# Minibinder substitutions against the molybdopterin synthase sulfur carrier subunit

The target is the molybdopterin synthase sulfur carrier subunit.

Target sequence: MTGPANNPRTGIGRQTPTSSSSHNLHSKAMATHSSNPVSQGTFTIHYFATASQFTTKNTECLPAPLPLAQLSPLLEERYPGIREKVLVSCGVSLDGEYVDVEEDAQTIIQAGSEVAIIPPVSSG

Starting binder sequence: PSAAMIRKIRNLLLIALRVFKEAHGGRLSEAQVRGFFDEFLAEMQETFRVTVSEADRQRLERIVEAAA

Predicted starting complex, target first:
Amino acid sequence: MTGPANNPRTGIGRQTPTSSSSHNLHSKAMATHSSNPVSQGTFTIHYFATASQFTTKNTECLPAPLPLAQLSPLLEERYPGIREKVLVSCGVSLDGEYVDVEEDAQTIIQAGSEVAIIPPVSSG
Amino acid sequence: PSAAMIRKIRNLLLIALRVFKEAHGGRLSEAQVRGFFDEFLAEMQETFRVTVSEADRQRLERIVEAAA
Repeated sequence: MTGPANNPRTGIGRQTPTSSSSHNLHSKAMATHSSNPVSQGTFTIHYFATASQFTTKNTECLPAPLPLAQLSPLLEERYPGIREKVLVSCGVSLDGEYVDVEEDAQTIIQAGSEVAIIPPVSSG
Repeated sequence: PSAAMIRKIRNLLLIALRVFKEAHGGRLSEAQVRGFFDEFLAEMQETFRVTVSEADRQRLERIVEAAA
């Protein structure tokens, strides 16, 4: 008793879809030609303690320039409730120096700057 | 960590201490200052991914004790 040989044919022609050709017209896409640094477009913000817990972030980049007076509204838009629950008790630093948002309201946070949101370390 | 990083940590230390003192009525016990400093330093090392040397730790500790 012998099993019959049954060889299914596996001949598959491979066809790649034809790629569309593109015209090299003047594209309106703005490609930056001179590798401009993009640091002028953002600043870095660090969140500590309860600020980090509220935002779920340690660090992020935000658009610059930004007036210091607009920092709190920007953060509230991104993280609803942060003004009342976190920022009311925080110190703020700009490039390693304490800033008072009301006294220093005319200060502009420049691209490449660092901001820190510093709530009280221990809460009772 | 570079000297620039240690200066950043020192500046943040003084700001954080000011915030902590205001939260506690402006006067801190030695135990509060020590607890604050230990927690602050741990947070700096985590956020900036650095390990502060013992020499720099002692310098920062003296600064916070003088400023407290």

All structures and outcomes here are computed, and none is measured by experiment.

## Round 1: p.Glu39His/p.Phe48Trp

If you make p.Glu39His/p.Phe48Trp in this binder, predicted binding to the target goes up. On helix 2, His39 rests against target Val121, as the glutamate does. Trp48 keeps the packing against target strand residues His46 and Phe48 and adds hydrogen bonds to target His46 and Glu114.

Elsewhere, binder Phe40 gains contact with target Phe48 and Ile118, and binder Thr47 with target His46, while binder Asn11 and Ile15 loosen from target Gly96 and Ser93, respectively. Closer seating of helix 2 may explain the gain, though neither substitution can be credited alone. This variant becomes the parent sequence.

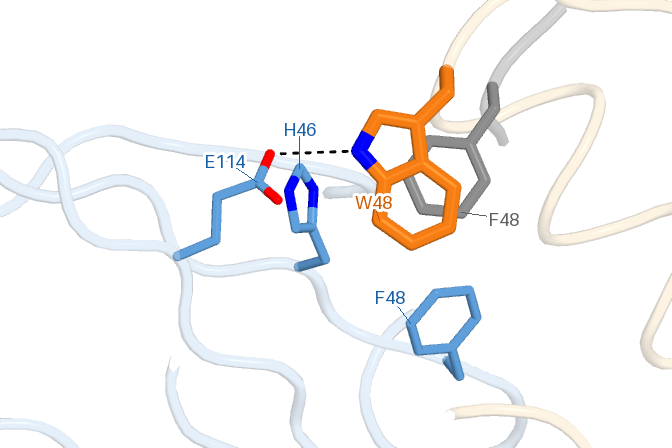
The p.Phe48Trp site, with the old side chain in gray, the new one in orange, and target His46, Phe48 and Glu114 in blue. These views use one predicted model apiece and draw its polar contacts as dashes; the text goes by what most predictions agree on, which may be fewer bonds.

## Round 2: p.Asn11His/p.Thr47Ser

In the p.Asn11His/p.Thr47Ser variant, modelled binding is far weaker than in the parent sequence, which is kept. In the parent, binder Asn11 on helix 1 only grazes target Gly96, while Thr47 lies against target His46 and Phe48. Serine lacks a methyl group that may support this packing, and histidine may crowd the target loop, but the variant has no reliable placement to confirm either idea.

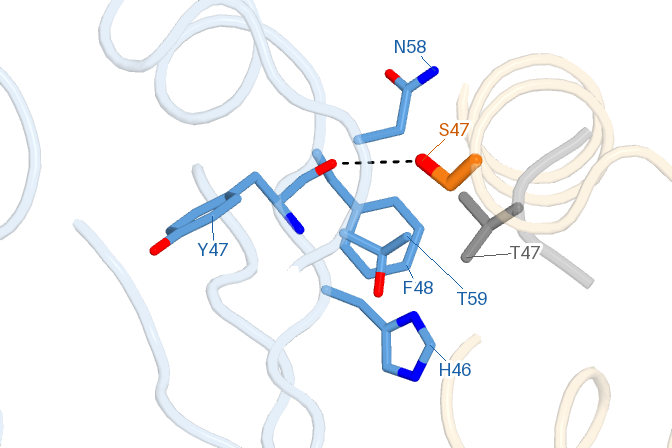
The p.Thr47Ser site beside target His46, Tyr47, Phe48, Asn58 and Thr59.

## Round 3: p.Ile15Thr/p.Ala16Ile/p.Thr47Tyr

The bottom line on p.Ile15Thr/p.Ala16Ile/p.Thr47Tyr is much poorer predicted binding. The complex becomes uncertain, and the parent stays. Binder Ile15 normally covers target Tyr98 and Ile118, a nonpolar patch that the smaller, polar threonine probably suits less well. The other substitutions add bulk near target Ile118 and His46, where room may be short.

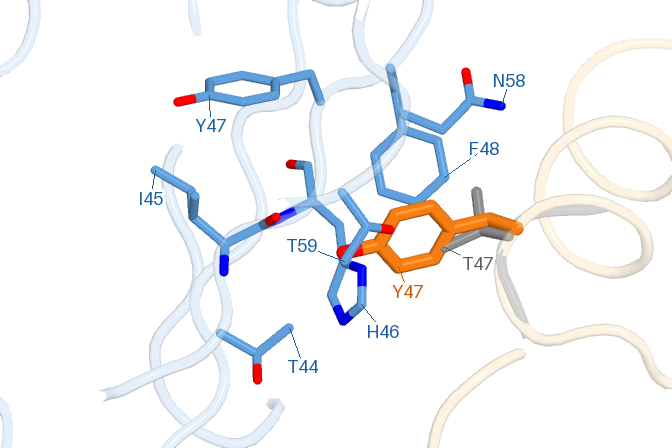
The p.Thr47Tyr substitution overlaid on the parent's pose, near target His46, Phe48, Asn58 and Thr59.

## Round 4: p.Ala16Leu/p.Arg18Met

According to the prediction, p.Ala16Leu/p.Arg18Met makes the binder far worse at holding the target. No dependable arrangement emerges, and the pair is dropped. In the parent, binder Ala16 just brushes target Ile118 and Arg18 lies against target Tyr98. Leucine could wedge helix 1 away, while methionine gives up a charged group that can pair well with an aromatic ring.

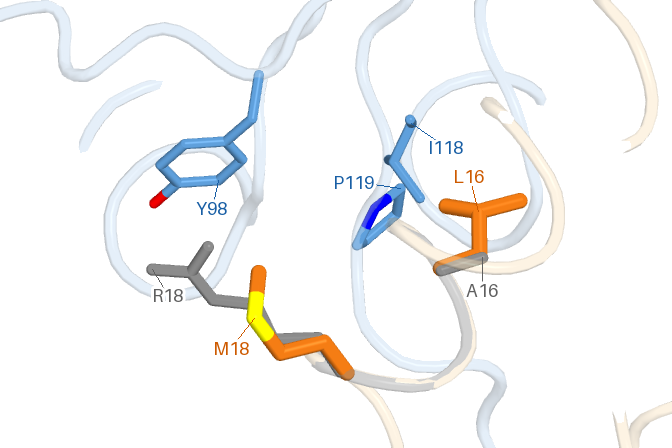
The p.Ala16Leu/p.Arg18Met pair overlaid on the parent's pose, with target Tyr98, Ile118 and Pro119.

## Round 5: p.Phe40Leu/p.Met44Gly

With p.Phe40Leu/p.Met44Gly in place, the binder is expected to engage the target far less well than the parent sequence does. Binder Phe40 spans target Phe48, Ile118 and Val121, whereas Leu40 reaches only Val121. Binder Met44 presses against target Phe48, which Gly44 scarcely meets. The likely cost is thinner hydrophobic cover over the target's strands, perhaps compounded by glycine's tendency to loosen a helix. Neither substitution is kept.

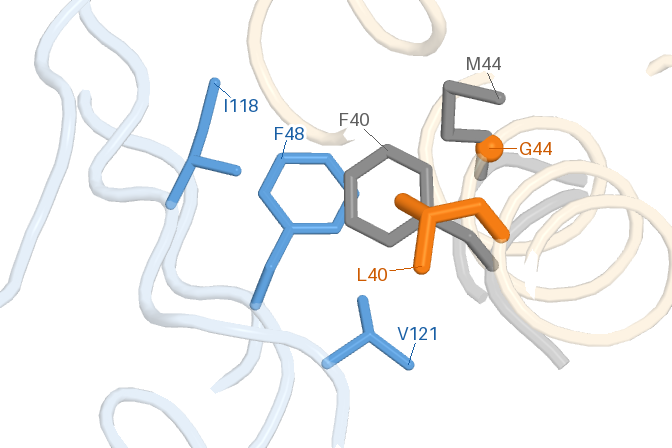
The p.Phe40Leu/p.Met44Gly sites facing target Phe48, Ile118 and Val121.

## Round 6: p.Leu12Phe/p.Phe20Tyr/p.Phe36Trp

If you make p.Leu12Phe/p.Phe20Tyr/p.Phe36Trp, predicted binding stays about where it is. Binder Phe12 settles against target Gly96 and Ala116, which leucine only skims. Tyr20 keeps the contact with target Val121 and adds Ser122, and Trp36 meets Val121 as phenylalanine does. These positions appear to have room for larger aromatic side chains, but the added contact brings no clear benefit, so the parent stands.

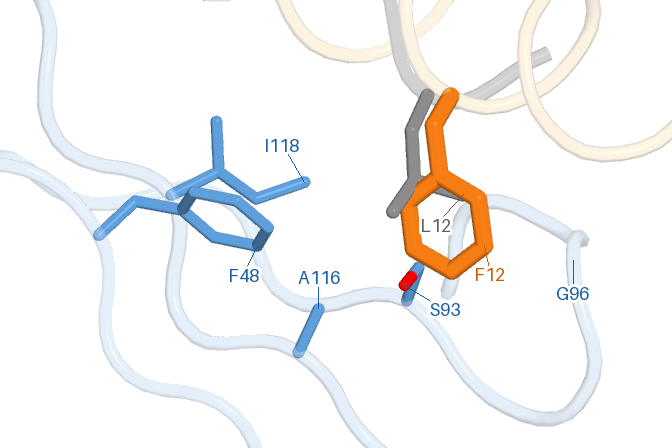
The p.Leu12Phe site among target Phe48, Ser93, Gly96, Ala116 and Ile118.

## Round 7: p.Lys8Arg/p.Ala16Tyr

In the p.Lys8Arg/p.Ala16Tyr variant, the computed hold on the target is much weaker than in the parent sequence. The variant cannot be placed with confidence and is set aside. Binder Lys8 on helix 1 forms a salt bridge with target Glu114, and arginine preserves the charge, though not the shape. A large ring replacing Ala16 beside target Ile118 therefore seems the likelier problem, although it is not tested alone.

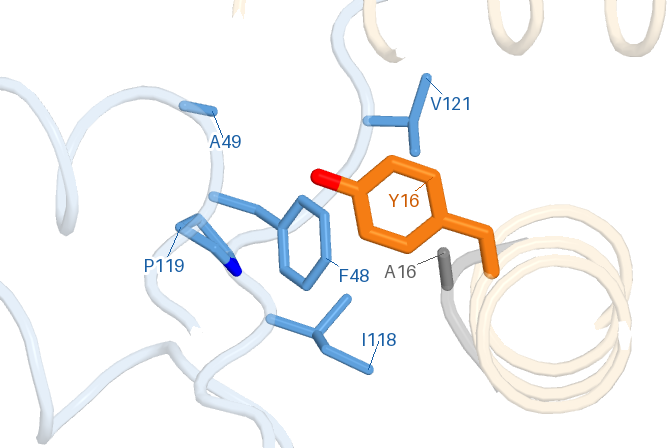
The p.Ala16Tyr site with target Phe48, Ile118, Pro119 and Val121.

## Round 8: p.Val19Thr/p.Trp48Phe

For p.Val19Thr/p.Trp48Phe, the bottom line is far poorer modelled binding. The bound geometry is unresolved, and the parent remains. Binder Val19 sits against target Pro119 and Pro120, so threonine would bring a hydroxyl to a largely nonpolar loop surface. Phenylalanine at binder position 48 cannot make tryptophan's hydrogen bonds to target His46 and Glu114, but the starting design docks without them, which casts more suspicion on Thr19.

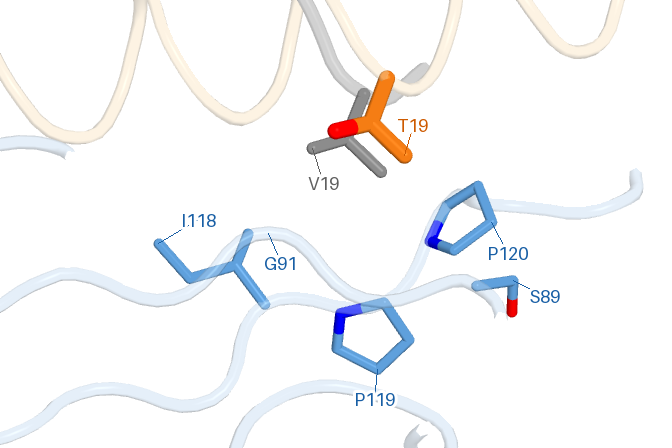
The p.Val19Thr site near target Ser89, Gly91, Ile118, Pro119 and Pro120.

## Round 9: p.Pro1Ile/p.Phe40His/p.Glu43Gly

The prediction is that p.Pro1Ile/p.Phe40His/p.Glu43Gly leaves the binder much worse at holding the target. It yields no trustworthy complex and is not carried forward. Binder Pro1 has no lasting target contact, but Glu43 lies against target Phe48 and hydrogen-bonds to the backbone of Ala49. Glycine removes that side chain, and His40 brings polarity to the hydrophobic patch under binder Phe40. Either change could unseat helix 2.

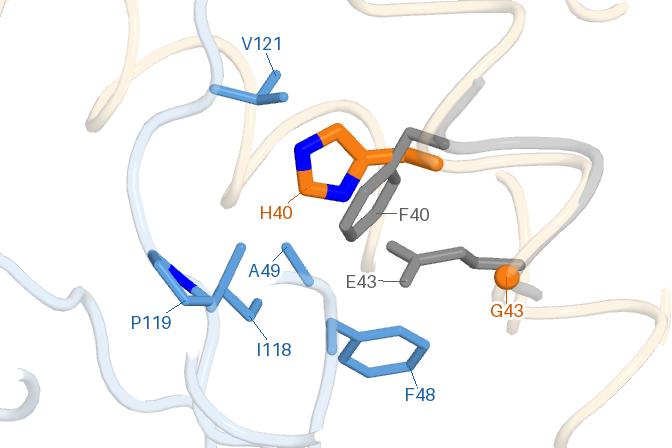
The p.Phe40His/p.Glu43Gly sites opposite target Phe48, Ala49, Ile118 and Val121.

## Round 10: p.Phe40Leu/p.Glu43Met

With p.Phe40Leu/p.Glu43Met in place, predicted engagement falls far below that of the parent sequence, which is retained. Methionine might still pack against target Phe48, but it cannot replace the carboxylate as a partner for the Ala49 backbone. Binder Leu40 probably falls short of the target's strands, as in round 5. Both explanations are tentative because the variant's position is uncertain.

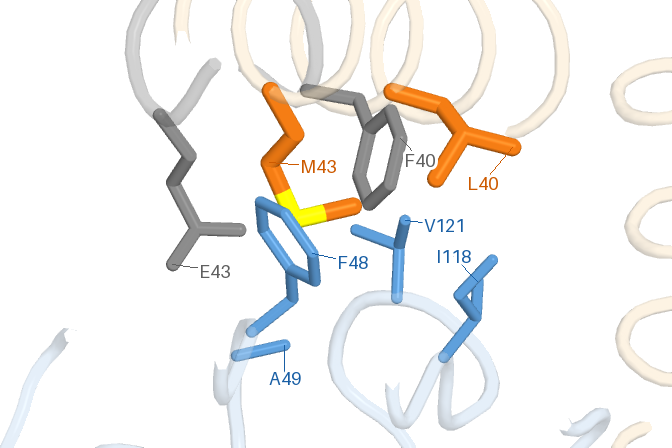
The p.Phe40Leu/p.Glu43Met sites with target Phe48, Ala49, Ile118 and Val121.

## Round 11: p.Leu12Tyr/p.Ala16Val/p.Val19Leu

If you introduce p.Leu12Tyr/p.Ala16Val/p.Val19Leu, computed binding drops sharply. No convincing docked structure results, so the parent is unchanged. All three substitutions enlarge the face of helix 1 that meets target Gly96, Ile118, Pro119 and Pro120. Binder position 12 accepts a ring in round 6, so crowding at 16 or 19 is more plausible, though tyrosine's hydroxyl may also matter.

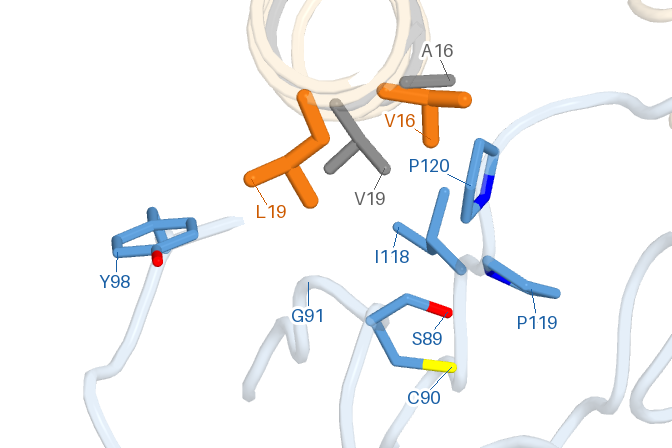
The p.Ala16Val/p.Val19Leu pair overlaid on the parent's pose, near target Tyr98, Ile118, Pro119 and Pro120.

## Round 12: p.Arg18Met/p.Phe20Tyr

In the p.Arg18Met/p.Phe20Tyr variant, binding is predicted to be far weaker than in the parent sequence. Binder Met18 still meets target Tyr98, but Tyr20 loses phenylalanine's contact with target Val121, and binder Thr47 loses its packing against target His46. Tyr20 does reach the target in round 6, so its behavior seems to depend on the accompanying substitutions, and losing Arg18 may shift how the binder sits. The pair is discarded.

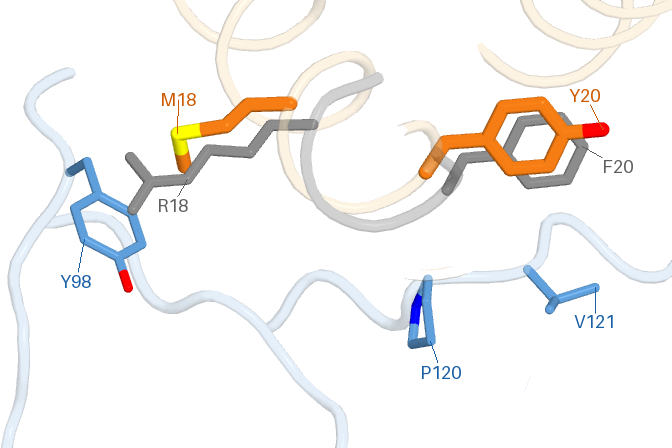
The p.Arg18Met/p.Phe20Tyr sites beside target Tyr98, Pro120 and Val121.

## Round 13: p.Lys8Asn/p.Glu43Ile

The result for p.Lys8Asn/p.Glu43Ile is much poorer predicted binding. The variant has no well-defined position, and the parent carries on. Neutral Asn8 cannot form the salt bridge to target Glu114, and the Ile43 side chain cannot hydrogen-bond to target Ala49. Removing a polar anchor from each contacting helix plausibly costs the binder its alignment.

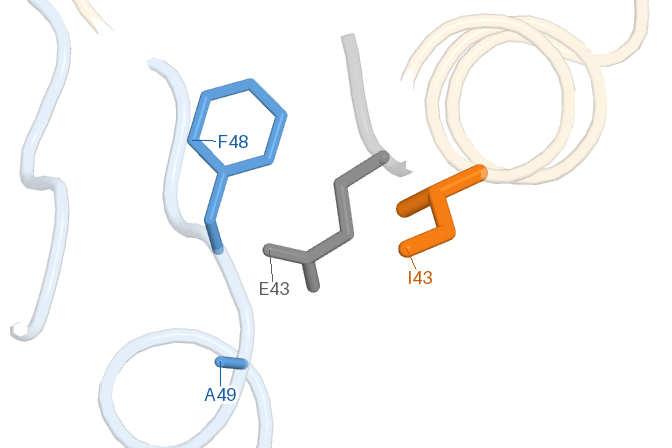
The p.Glu43Ile site next to target Phe48 and Ala49.

## Round 14: p.Lys8Ala/p.Arg18Val/p.Phe20Asp

According to the prediction, p.Lys8Ala/p.Arg18Val/p.Phe20Asp makes the binder far less able to hold the target. Its placement is unreliable, and it is not adopted. In the parent, these helix 1 positions meet target Glu114, Tyr98 and Val121, respectively. Alanine removes the complementary charge, valine has less reach, and aspartate sets a charge beside a hydrophobic residue, so all three may contribute.

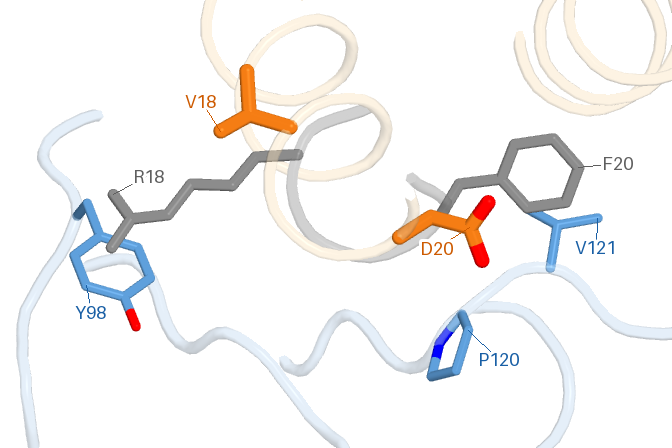
The p.Arg18Val/p.Phe20Asp pair overlaid on the parent's pose, with target Tyr98, Pro120 and Val121.

## Round 15: p.Glu43Val/p.Trp48Asn

With p.Glu43Val/p.Trp48Asn in place, modelled engagement is much worse than for the parent sequence, which stays. The complex is too uncertain to show new contacts. Binder Val43 lacks glutamate's means of bonding to the target Ala49 backbone, and Asn48 has no ring to lay against target His46 and Phe48. Both probably weaken the grip of helix 2.

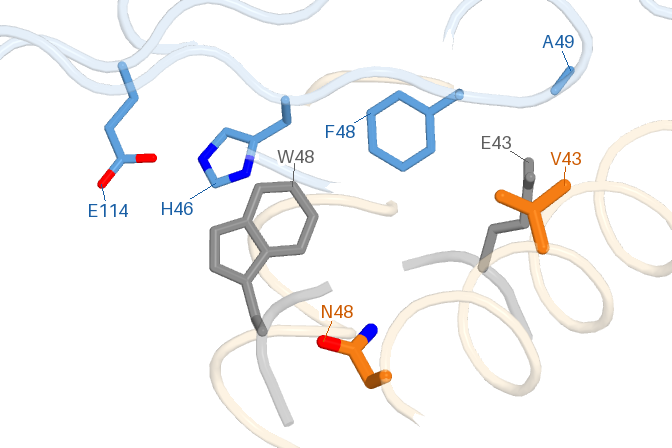
The p.Glu43Val/p.Trp48Asn sites with target His46, Phe48, Ala49 and Glu114.

## Round 16: p.Phe36Met/p.Trp48Phe/p.Gln58Arg

If you make p.Phe36Met/p.Trp48Phe/p.Gln58Arg, predicted binding goes up by a large margin. Binder Met36 only brushes target Val121, where phenylalanine packs against it. Binder Phe48 retains contact with target His46 but gives up tryptophan's hydrogen bonds and its packing against target Phe48. Position 58, on helix 3, makes no consistent target contact before or after.

These contacts do not explain the gain, and no substitution is isolated. All three are carried forward as the new parent sequence.

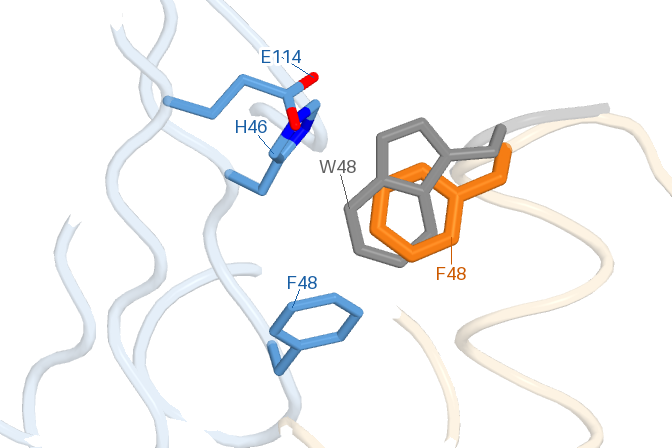
The p.Trp48Phe site facing target His46, Phe48 and Glu114.

## Round 17: p.His24Asn/p.Val33Ile/p.Met44Leu

In the p.His24Asn/p.Val33Ile/p.Met44Leu variant, predicted binding is about as strong as in the parent sequence. Binder positions 24 and 33 have no stable target contact in either design. Leu44 takes over methionine's packing against target Phe48, suggesting that a similar hydrophobic side chain serves here, although binder Phe40 loses its contact with target Val121. The parent is kept.

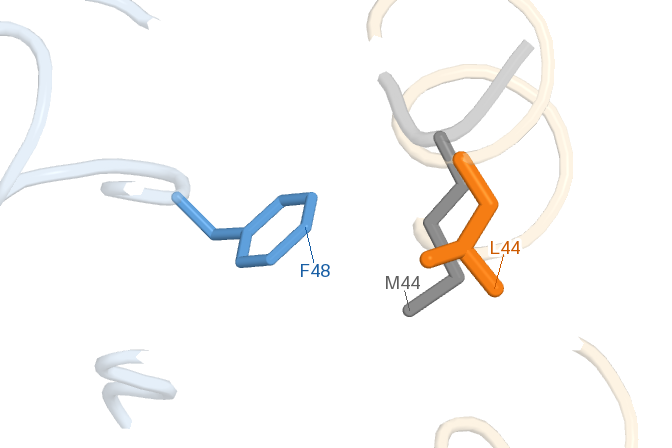
The p.Met44Leu site beside target Phe48.

## The p.Phe36Met/p.Glu39His/p.Gln58Arg design

The best design overall comes from round 16. It is predicted to bind far better than the start, with a confidently modelled interface. Binder position 48 is back to phenylalanine, so the net change is p.Phe36Met/p.Glu39His/p.Gln58Arg.

Final binder sequence: PSAAMIRKIRNLLLIALRVFKEAHGGRLSEAQVRGMFDHFLAEMQETFRVTVSEADRRRLERIVEAAA

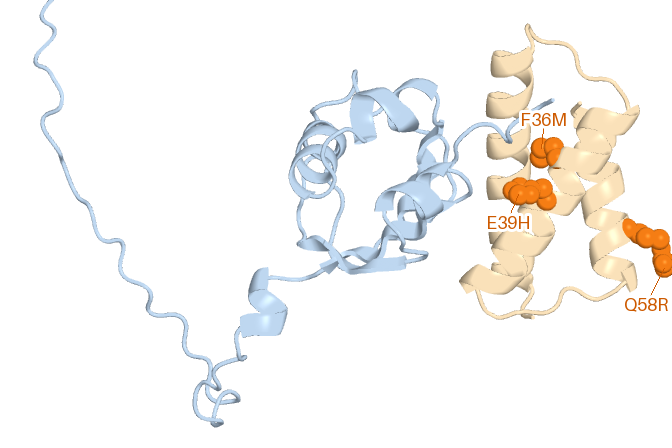
The whole final complex, with the target in pale blue, the binder in pale orange and the side chains that differ from the start as orange spheres.

## What this target wants from a binder

The predictions favor two helices covering target Phe48, Ile118 and the Pro119 to Val121 loop. On binder helix 2, that means an aromatic Phe40 bridging the strands and loop, methionine or leucine at 44, and Thr47 and a ring at 48 against target His46. Tryptophan's hydrogen bonds there appear dispensable. On binder helix 1, nonpolar Ile15 covers target Ser93, Tyr98 and Ile118, Arg18 also lies against Tyr98, and Val19, Phe20 and Ala23 line the loop.

Around this core, the favored design pairs binder Lys8 with target Glu114, and binder Glu43 and Asn11 with the backbones of target Ala49 and Gly96. Binder Met36, His39 and Arg58 are worth retaining, although their separate contributions are unknown.

The predictions disfavor variants that enlarge binder Ala16, put polar residues at 15, 19 or 40, shrink Phe40, strip the side chain from 44, or replace Lys8, Arg18, Glu43 or Thr47. Each warning rests on combined substitutions, and those that recur most are against enlarging Ala16 and replacing Glu43.